Tuning a minibinder against a fungal deaminase domain

Our starting design is a 74-residue helical minibinder, set against a CMP/dCMP-type deaminase domain-containing protein from Sordariales. Its second and third helices meet the target, with binder Q38, L42, L45, M58 and N62 gathered around target W192. Farther out, binder R37, D41, R61, R69 and R72 form salt bridges with target D172, K188, D199, E123 and D125, respectively.

Target sequence: MSATTNNQHGAADILRAILNAIQDRLIPITRDSFAKGGDPFGGAILDGANLEAVAVSVNASEECPVYHGELNCIRHFYTLPPEDRPEPKACIFFATHEPCALCLSAFAWTGFPIIYHLFTYEETDELLGMSDDIEIVREIFRVRAPSDTDDSLTARPLYNKENKFFSVRSIDGLVQQVSDEKEREEFKRRFWEVRATYDEFRPRRV

Starting binder: GPKRRSPEDEARLQEYKAAYAEFKRDPKYGLTATSERQFEDLFDLADDARGDPAQMAMVLRNLEALTERVRRRA

The predicted pose of the binder on its target:
Amino acid sequence: MSATTNNQHGAADILRAILNAIQDRLIPITRDSFAKGGDPFGGAILDGANLEAVAVSVNASEECPVYHGELNCIRHFYTLPPEDRPEPKACIFFATHEPCALCLSAFAWTGFPIIYHLFTYEETDELLGMSDDIEIVREIFRVRAPSDTDDSLTARPLYNKENKFFSVRSIDGLVQQVSDEKEREEFKRRFWEVRATYDEFRPRRV
Amino acid sequence: GPKRRSPEDEARLQEYKAAYAEFKRDPKYGLTATSERQFEDLFDLADDARGDPAQMAMVLRNLEALTERVRRRA
Repeated sequence: MSATTNNQHGAADILRAILNAIQDRLIPITRDSFAKGGDPFGGAILDGANLEAVAVSVNASEECPVYHGELNCIRHFYTLPPEDRPEPKACIFFATHEPCALCLSAFAWTGFPIIYHLFTYEETDELLGMSDDIEIVREIFRVRAPSDTDDSLTARPLYNKENKFFSVRSIDGLVQQVSDEKEREEFKRRFWEVRATYDEFRPRRV
Repeated sequence: GPKRRSPEDEARLQEYKAAYAEFKRDPKYGLTATSERQFEDLFDLADDARGDPAQMAMVLRNLEALTERVRRRA
């Protein structure tokens, strides 16, 4: 089940807003947090009516291990005065990295219907050495049935990206949805530029 | 400055092109349609970045990450 939206923004406007939030808001606060020993996980909540970022946060794992970038962003969203806080159903959520099972459940509880992410679980594992998202789903939520083999479990998707609570989509997919070719090529360049910038925030490779 | 890639950058780019050709030929890598498009996009950006060292560095960093991901999955 796909989320219902009240806004009329097309893929290009949404993508522009997300890329701007990454470049202008998330990267600077990630850089500051990373210099102090933080992880590079963050989130942004956009008002669906005007596509402005109403909450932008990085993880607060030093405060509590479950304060992932997404969860911390939700916490900060609810500190806003009610008149400044759009209903979650009218918002778009961006997470820098594909949300773990904890944060996916948080979206269901709070009612954010559309989640975009820049990096996948596999990229988080490869680039940061963190496979926890994959391991948690496979160990806790993958119940083996009598007919399952190791191959069938490995081939099965980790979670329902489209469900009655929300849709999880990639920025890569959003780039492909931009219908104008010249705009899509420029968004492609911006997409790869912001990904390359995140190279600042990972362990050295040998 | 010059409008061409450095010999070092050219050599790195050719290594990634060779790796991509291998990934397409050998089914053990499980190259997805998404990864295939990402390689093609990055090679196109490398052509557009001819003579721009900062853009070329950006492309090469992304190719390294993508290549590592495909290899880890094999």

None of these binders has been made or tested; all structures and binding effects are predictions. Each mutant carries substitutions in the binder and is compared with the template, the best design so far.

1. Q: Does Q to D at position 38 disrupt association with the target? A: Yes, predicted association is weaker. Q38 hydrogen-bonds to target D172. The aspartate still touches target W192 but loses that bond and puts a negative charge beside D172, where the two probably repel.

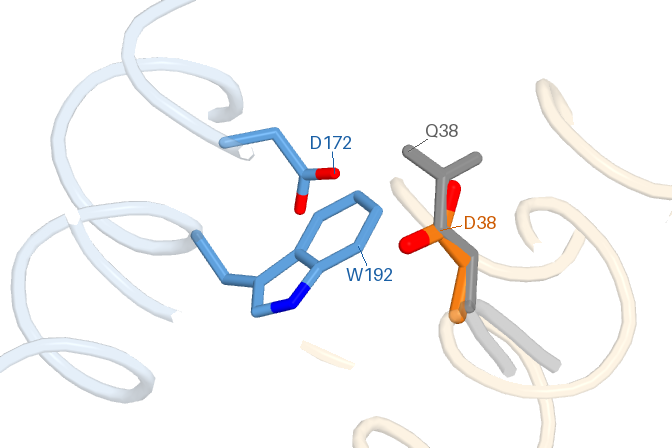
Q to D at position 38 with target D172 and W192, showing the old side chain in gray, the new in orange and target residues in blue. Only one of the repeated predictions is pictured each time, with dashes for its possible hydrogen bonds; some don't hold up in repeat predictions, and the text doesn't count them.

2. Q: After M to E at position 58, does the binder bind more or less avidly? A: Much less avidly, the prediction suggests. M58 lies against target W192, E193 and A196, while the mutant finds no reliable placement. Glutamate probably suits neither the nonpolar surface nor the acidic neighbor.

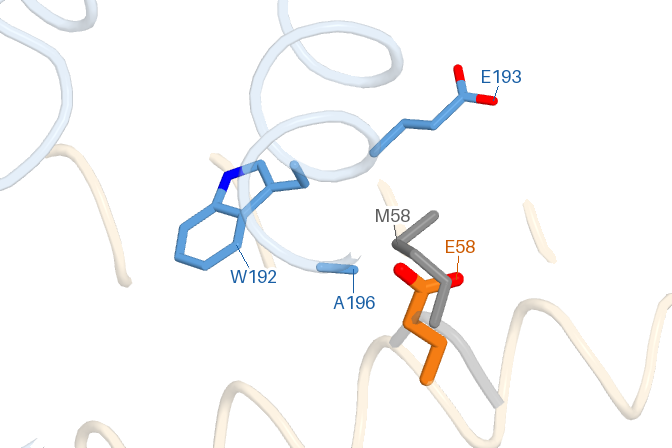
M to E at position 58, with target W192, E193 and A196.

3. Q: Does L to W at position 42 hurt binding? A: Yes, predicted binding suffers badly. L42 rests on target W192, and with tryptophan there the binder cannot be docked with any certainty. The large ring may not fit.

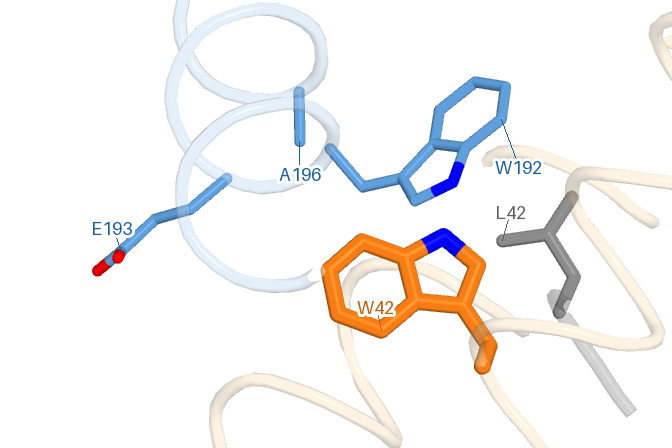
L to W at position 42, with target W192, E193 and A196.

4. Q: Is the mutant with K to L at position 17 and A to V at position 65 a worse binder than the template? A: No, it is predicted to be better, and becomes the template. A65 only grazes target E126 and L127, whereas the larger valine settles against L127. Binder R69 also gains a salt bridge to E126. Position 17 has no lasting target contact either way, so valine is the likelier contributor, though neither substitution is tried alone.

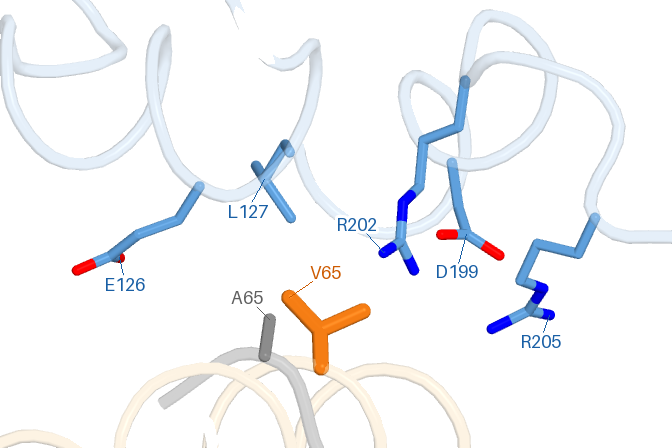
A to V at position 65, with target E126, L127, D199, R202 and R205.

5. Q: On this template, does L to W at position 42 disrupt association? A: Yes, severely, in the model. Leucine's contact with target W192 again gives way to an uncertain binding arrangement.

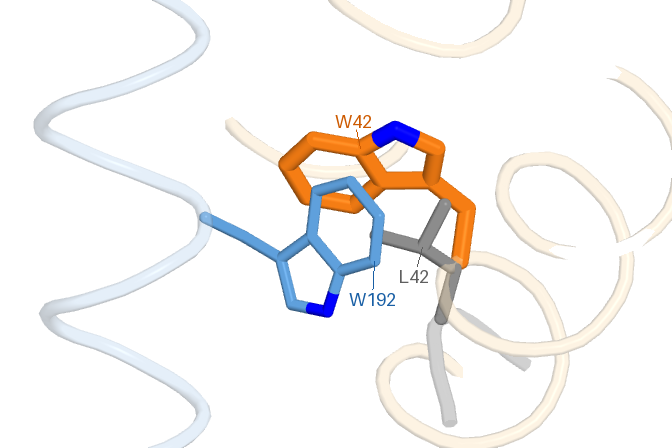
L to W at position 42, with target W192.

6. Q: After Q to L at position 38 and R to N at position 73, is binding more or less avid? A: Far less avid, by prediction, and no convincing complex emerges. Leucine cannot make Q38's hydrogen bond to target D172, and neutral asparagine cannot make R73's salt bridge to target E126. Either loss could matter.

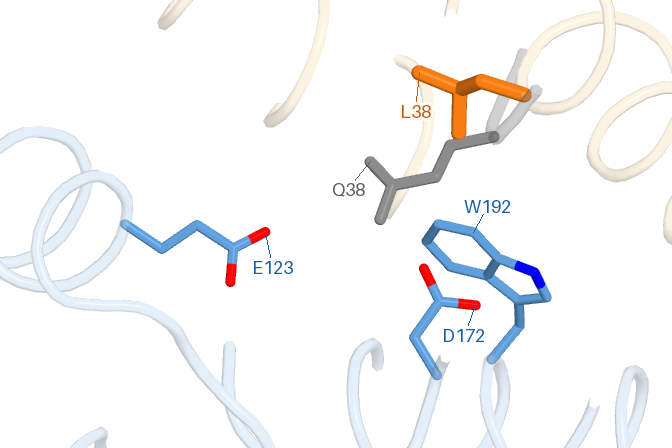
Q to L at position 38, overlaid on the template's pose, with target E123, D172 and W192.

7. Q: Do N to S at position 62 and R to K at position 73 hurt binding? A: Yes, computed binding falls. Serine still touches target W192 but, perhaps being too short, loses N62's hydrogen bond to its backbone. K73 pairs with target E122 instead of E126, and binder R61 no longer leans on target D199. The two substitutions' effects can't be separated.

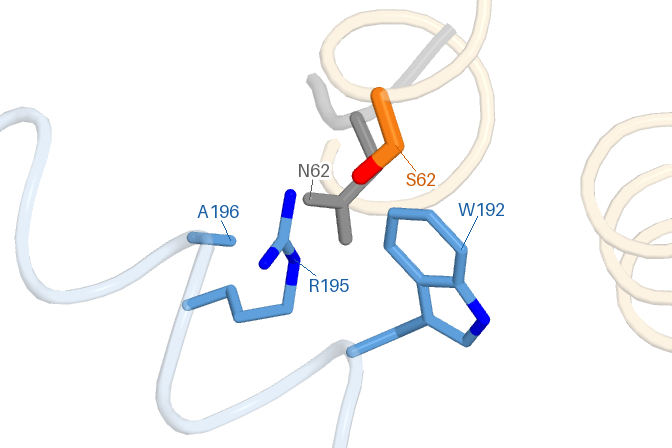
N to S at position 62, with target W192, R195 and A196.

8. Q: Is the mutant with Q to R at position 38 and E to R at position 68 worse than the template? A: Yes, its predicted binding is far worse. R38 replaces the hydrogen bond with salt bridges to target E123 and D172, but sits near positive R195. E68 only brushes target R202, and R68 finds no stable partner. Repulsion at either site might outweigh the new bridges.

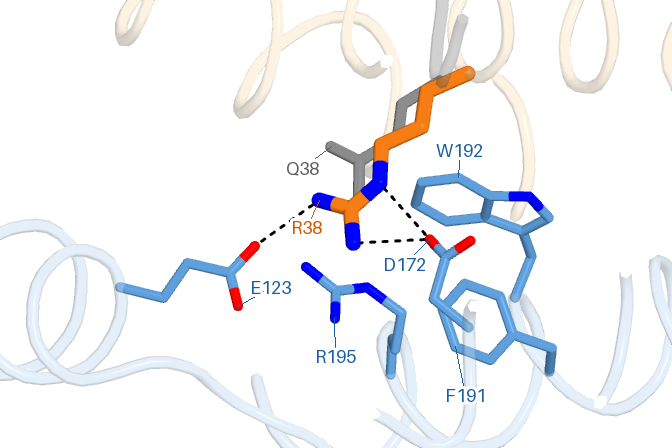
Q to R at position 38, with target E123, D172, F191, W192 and R195.

9. Q: Do Q to A at position 38 and R to E at position 72 disrupt association? A: Yes, modelled association weakens. Alanine keeps contact with target W192 but gives up the D172 hydrogen bond. Reversing the charge at 72 removes a salt bridge to target D125, leaving only a glancing contact with R205. Binder V65 also slips off target L127, so several losses may contribute.

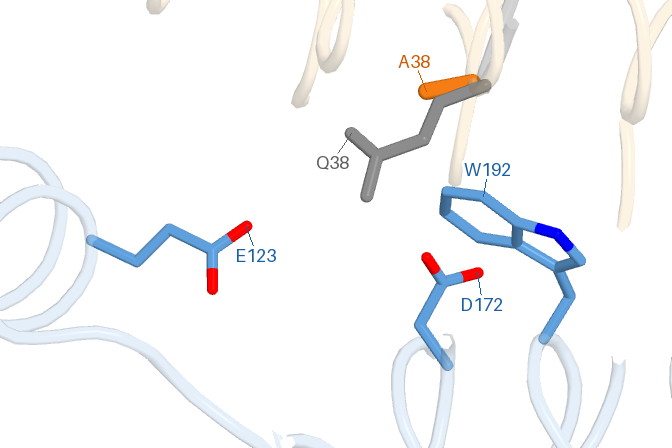
Q to A at position 38, with target E123, D172 and W192.

10. Q: After L to F at position 42, is binding more or less avid? A: Much less avid, we expect. The model cannot settle on a placement for the binder. Phenylalanine is hydrophobic like leucine, so the contact with target W192 seems to depend on shape too.

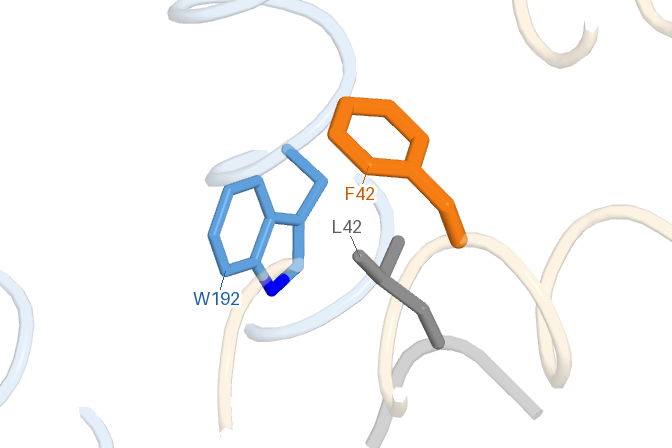
L to F at position 42, with target W192.

11. Q: Do L to A at position 42 and L to V at position 66 hurt binding? A: Yes, predicted binding drops sharply. Both leucines touch target W192, and shrinking them together leaves no dependable complex. They may leave a gap around the ring, though we can't assign the loss to either one.

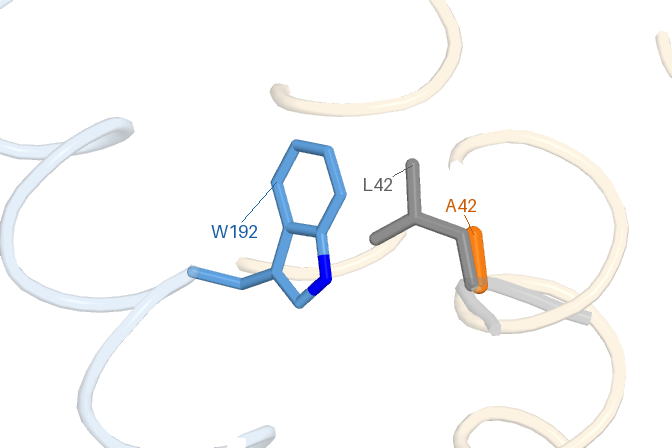
L to A at position 42, overlaid on the template's pose, with target W192.

12. Q: Is the mutant with D to N at position 41 worse than the template? A: Yes, it is predicted to bind far worse. Asparagine is similar in size and still touches target K188, but lacks the charge for D41's salt bridge. Binder Q38 also loses its bond to target D172, and binder R61 its packing against target D199. The bridge may help hold the whole binder in position.

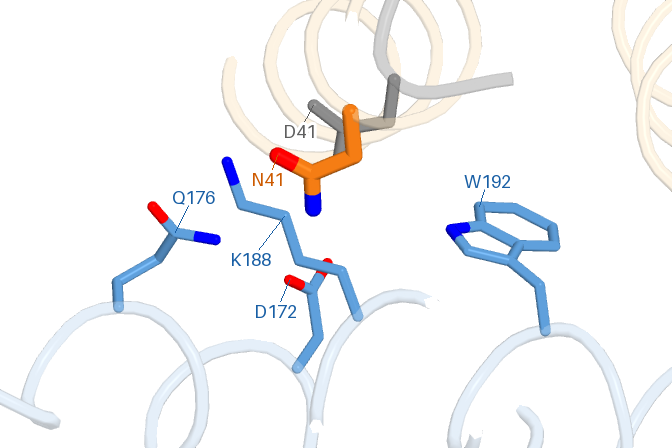
D to N at position 41, with target D172, Q176, K188 and W192.

13. Q: Does L to Y at position 45 disrupt association? A: Yes, the predicted disruption is large. Leucine touches target R189 and W192; tyrosine keeps only R189. Elsewhere, binder E68 meets target E126, while binder R69 shifts its packing from E123 to E122 and loses its E126 bridge. The bulky ring probably nudges the binder out of place.

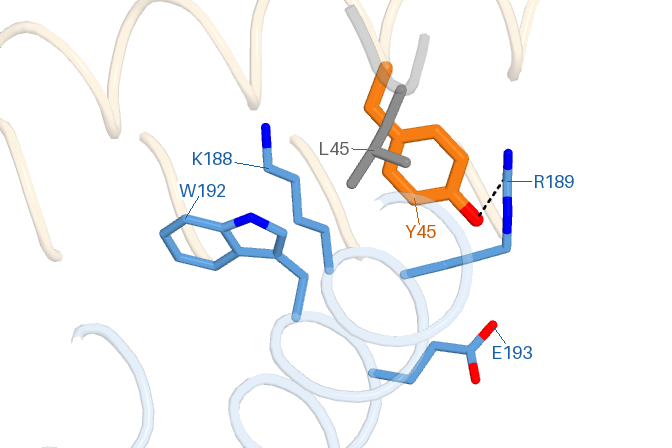
L to Y at position 45, with target K188, R189, W192 and E193.

14. Q: After R to M at position 69, is binding more or less avid? A: More avid, by prediction, and this becomes the template. R69 forms salt bridges with target E123 and E126 but lies near positive R195. Methionine nestles against E122, E123 and E126 without that like-charge pairing, and binder R72 picks up a bridge to E126. Relieving repulsion while keeping a long side chain may explain the gain.

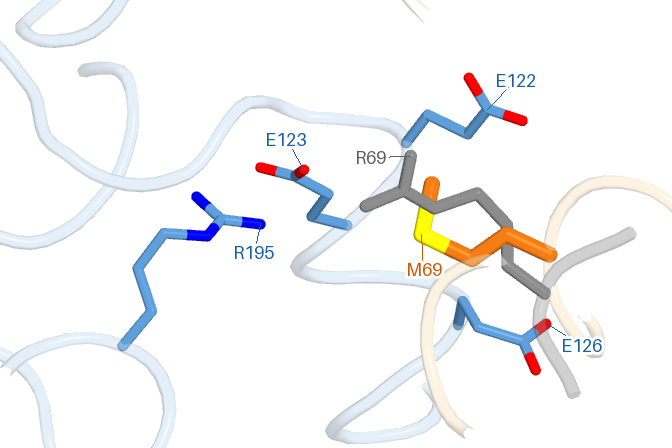
R to M at position 69, with target E122, E123, E126 and R195.

15. Q: Does Q to W at position 38 hurt binding? A: No, it is predicted to help, and we carry it forward. Tryptophan keeps a hydrogen bond to target D172 and spreads across E123, D172, F191, W192 and R195. A broad, uncharged ring with an NH donor seems well suited to this mixed surface. Nearby, target A196 swaps binder M58 for N62, binder M69 trades target E122 for L127, and binder E68 gains a salt bridge to target R205.

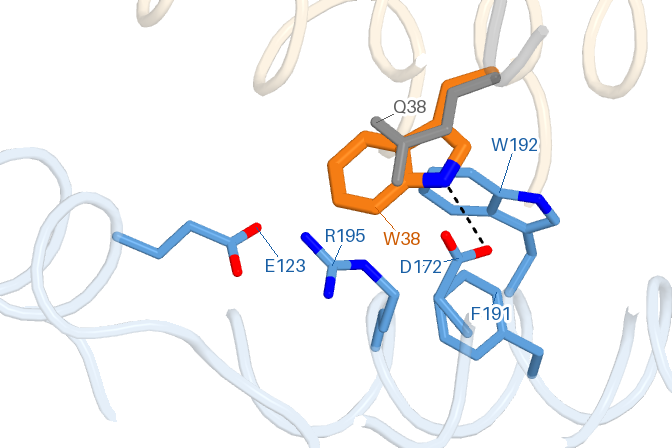
Q to W at position 38, with target E123, D172, F191, W192 and R195.

16. Q: Is the mutant with Q to R at position 55 worse than the template? A: No, predicted binding is about equivalent, so the template stays. Both side chains touch target R189. Arginine puts a like charge beside it, and binder R61 comes near target R205, yet there is no clear penalty. The contacts don't explain this tolerance.

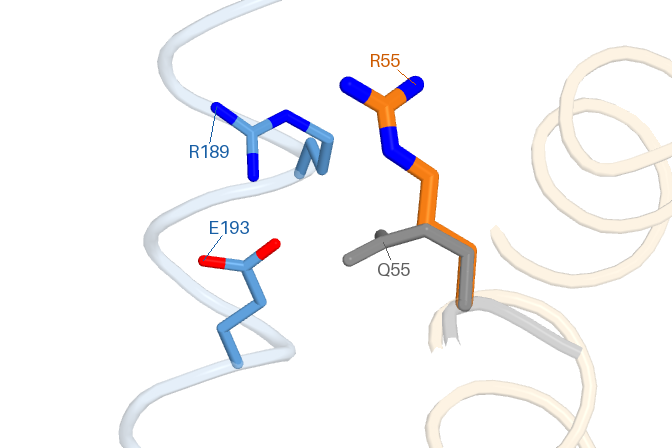
Q to R at position 55, with target R189 and E193.

17. Q: Do R to K at position 4 and W to K at position 38 disrupt association? A: Yes, computed association is much weaker. Position 4, in a loop, has no regular target contact either way, so suspicion falls on 38. Lysine bridges to target E123 and still touches W192, but loses the D172 bond and much of tryptophan's coverage, while bringing positive charge near R195. Binder E68 loses its bridge to target R205, and binder M69 leaves target L127.

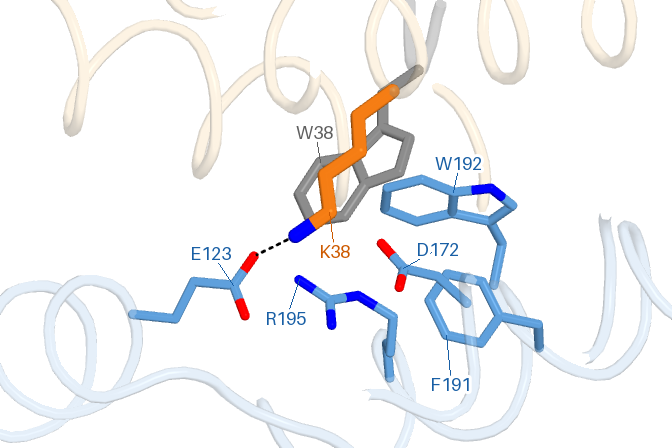
W to K at position 38, with target E123, D172, F191, W192 and R195.

The best design is mutant 15, which carries K to L at position 17, Q to W at position 38, A to V at position 65 and R to M at position 69. It is predicted to bind far better than the starting design, and its interface is modelled with confidence.

Final binder: GPKRRSPEDEARLQEYLAAYAEFKRDPKYGLTATSERWFEDLFDLADDARGDPAQMAMVLRNLEVLTEMVRRRA

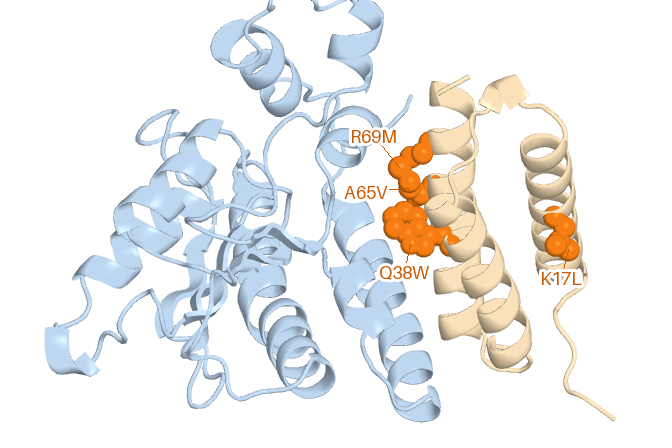
The final complex, with the target in pale blue, the binder in pale orange and side chains that differ from the start as orange spheres.

So what does this target want? The predictions favor a close-fitting, largely nonpolar cluster around target W192: leucines at binder positions 42 and 45, methionine at 58, and asparagine at 62 to bond with the backbone. At 38 they favor tryptophan, which covers a wide surface and still hydrogen-bonds to target D172. Valine at 65 and methionine at 69 suit target L127.

Around that core, the predictions favor a negative charge at binder position 41 for target K188. The best design also pairs binder R37, R61 and R73 with target D172, D199 and E126, and binder E68 with target R202 and R205, though these bridges are not tested individually. Avoid aromatic rings at 42 and 45, glutamate at 58, and aspartate at 38. Be wary of positive charge at 38 or 69, where nearby target R195 may cancel the benefit of a salt bridge.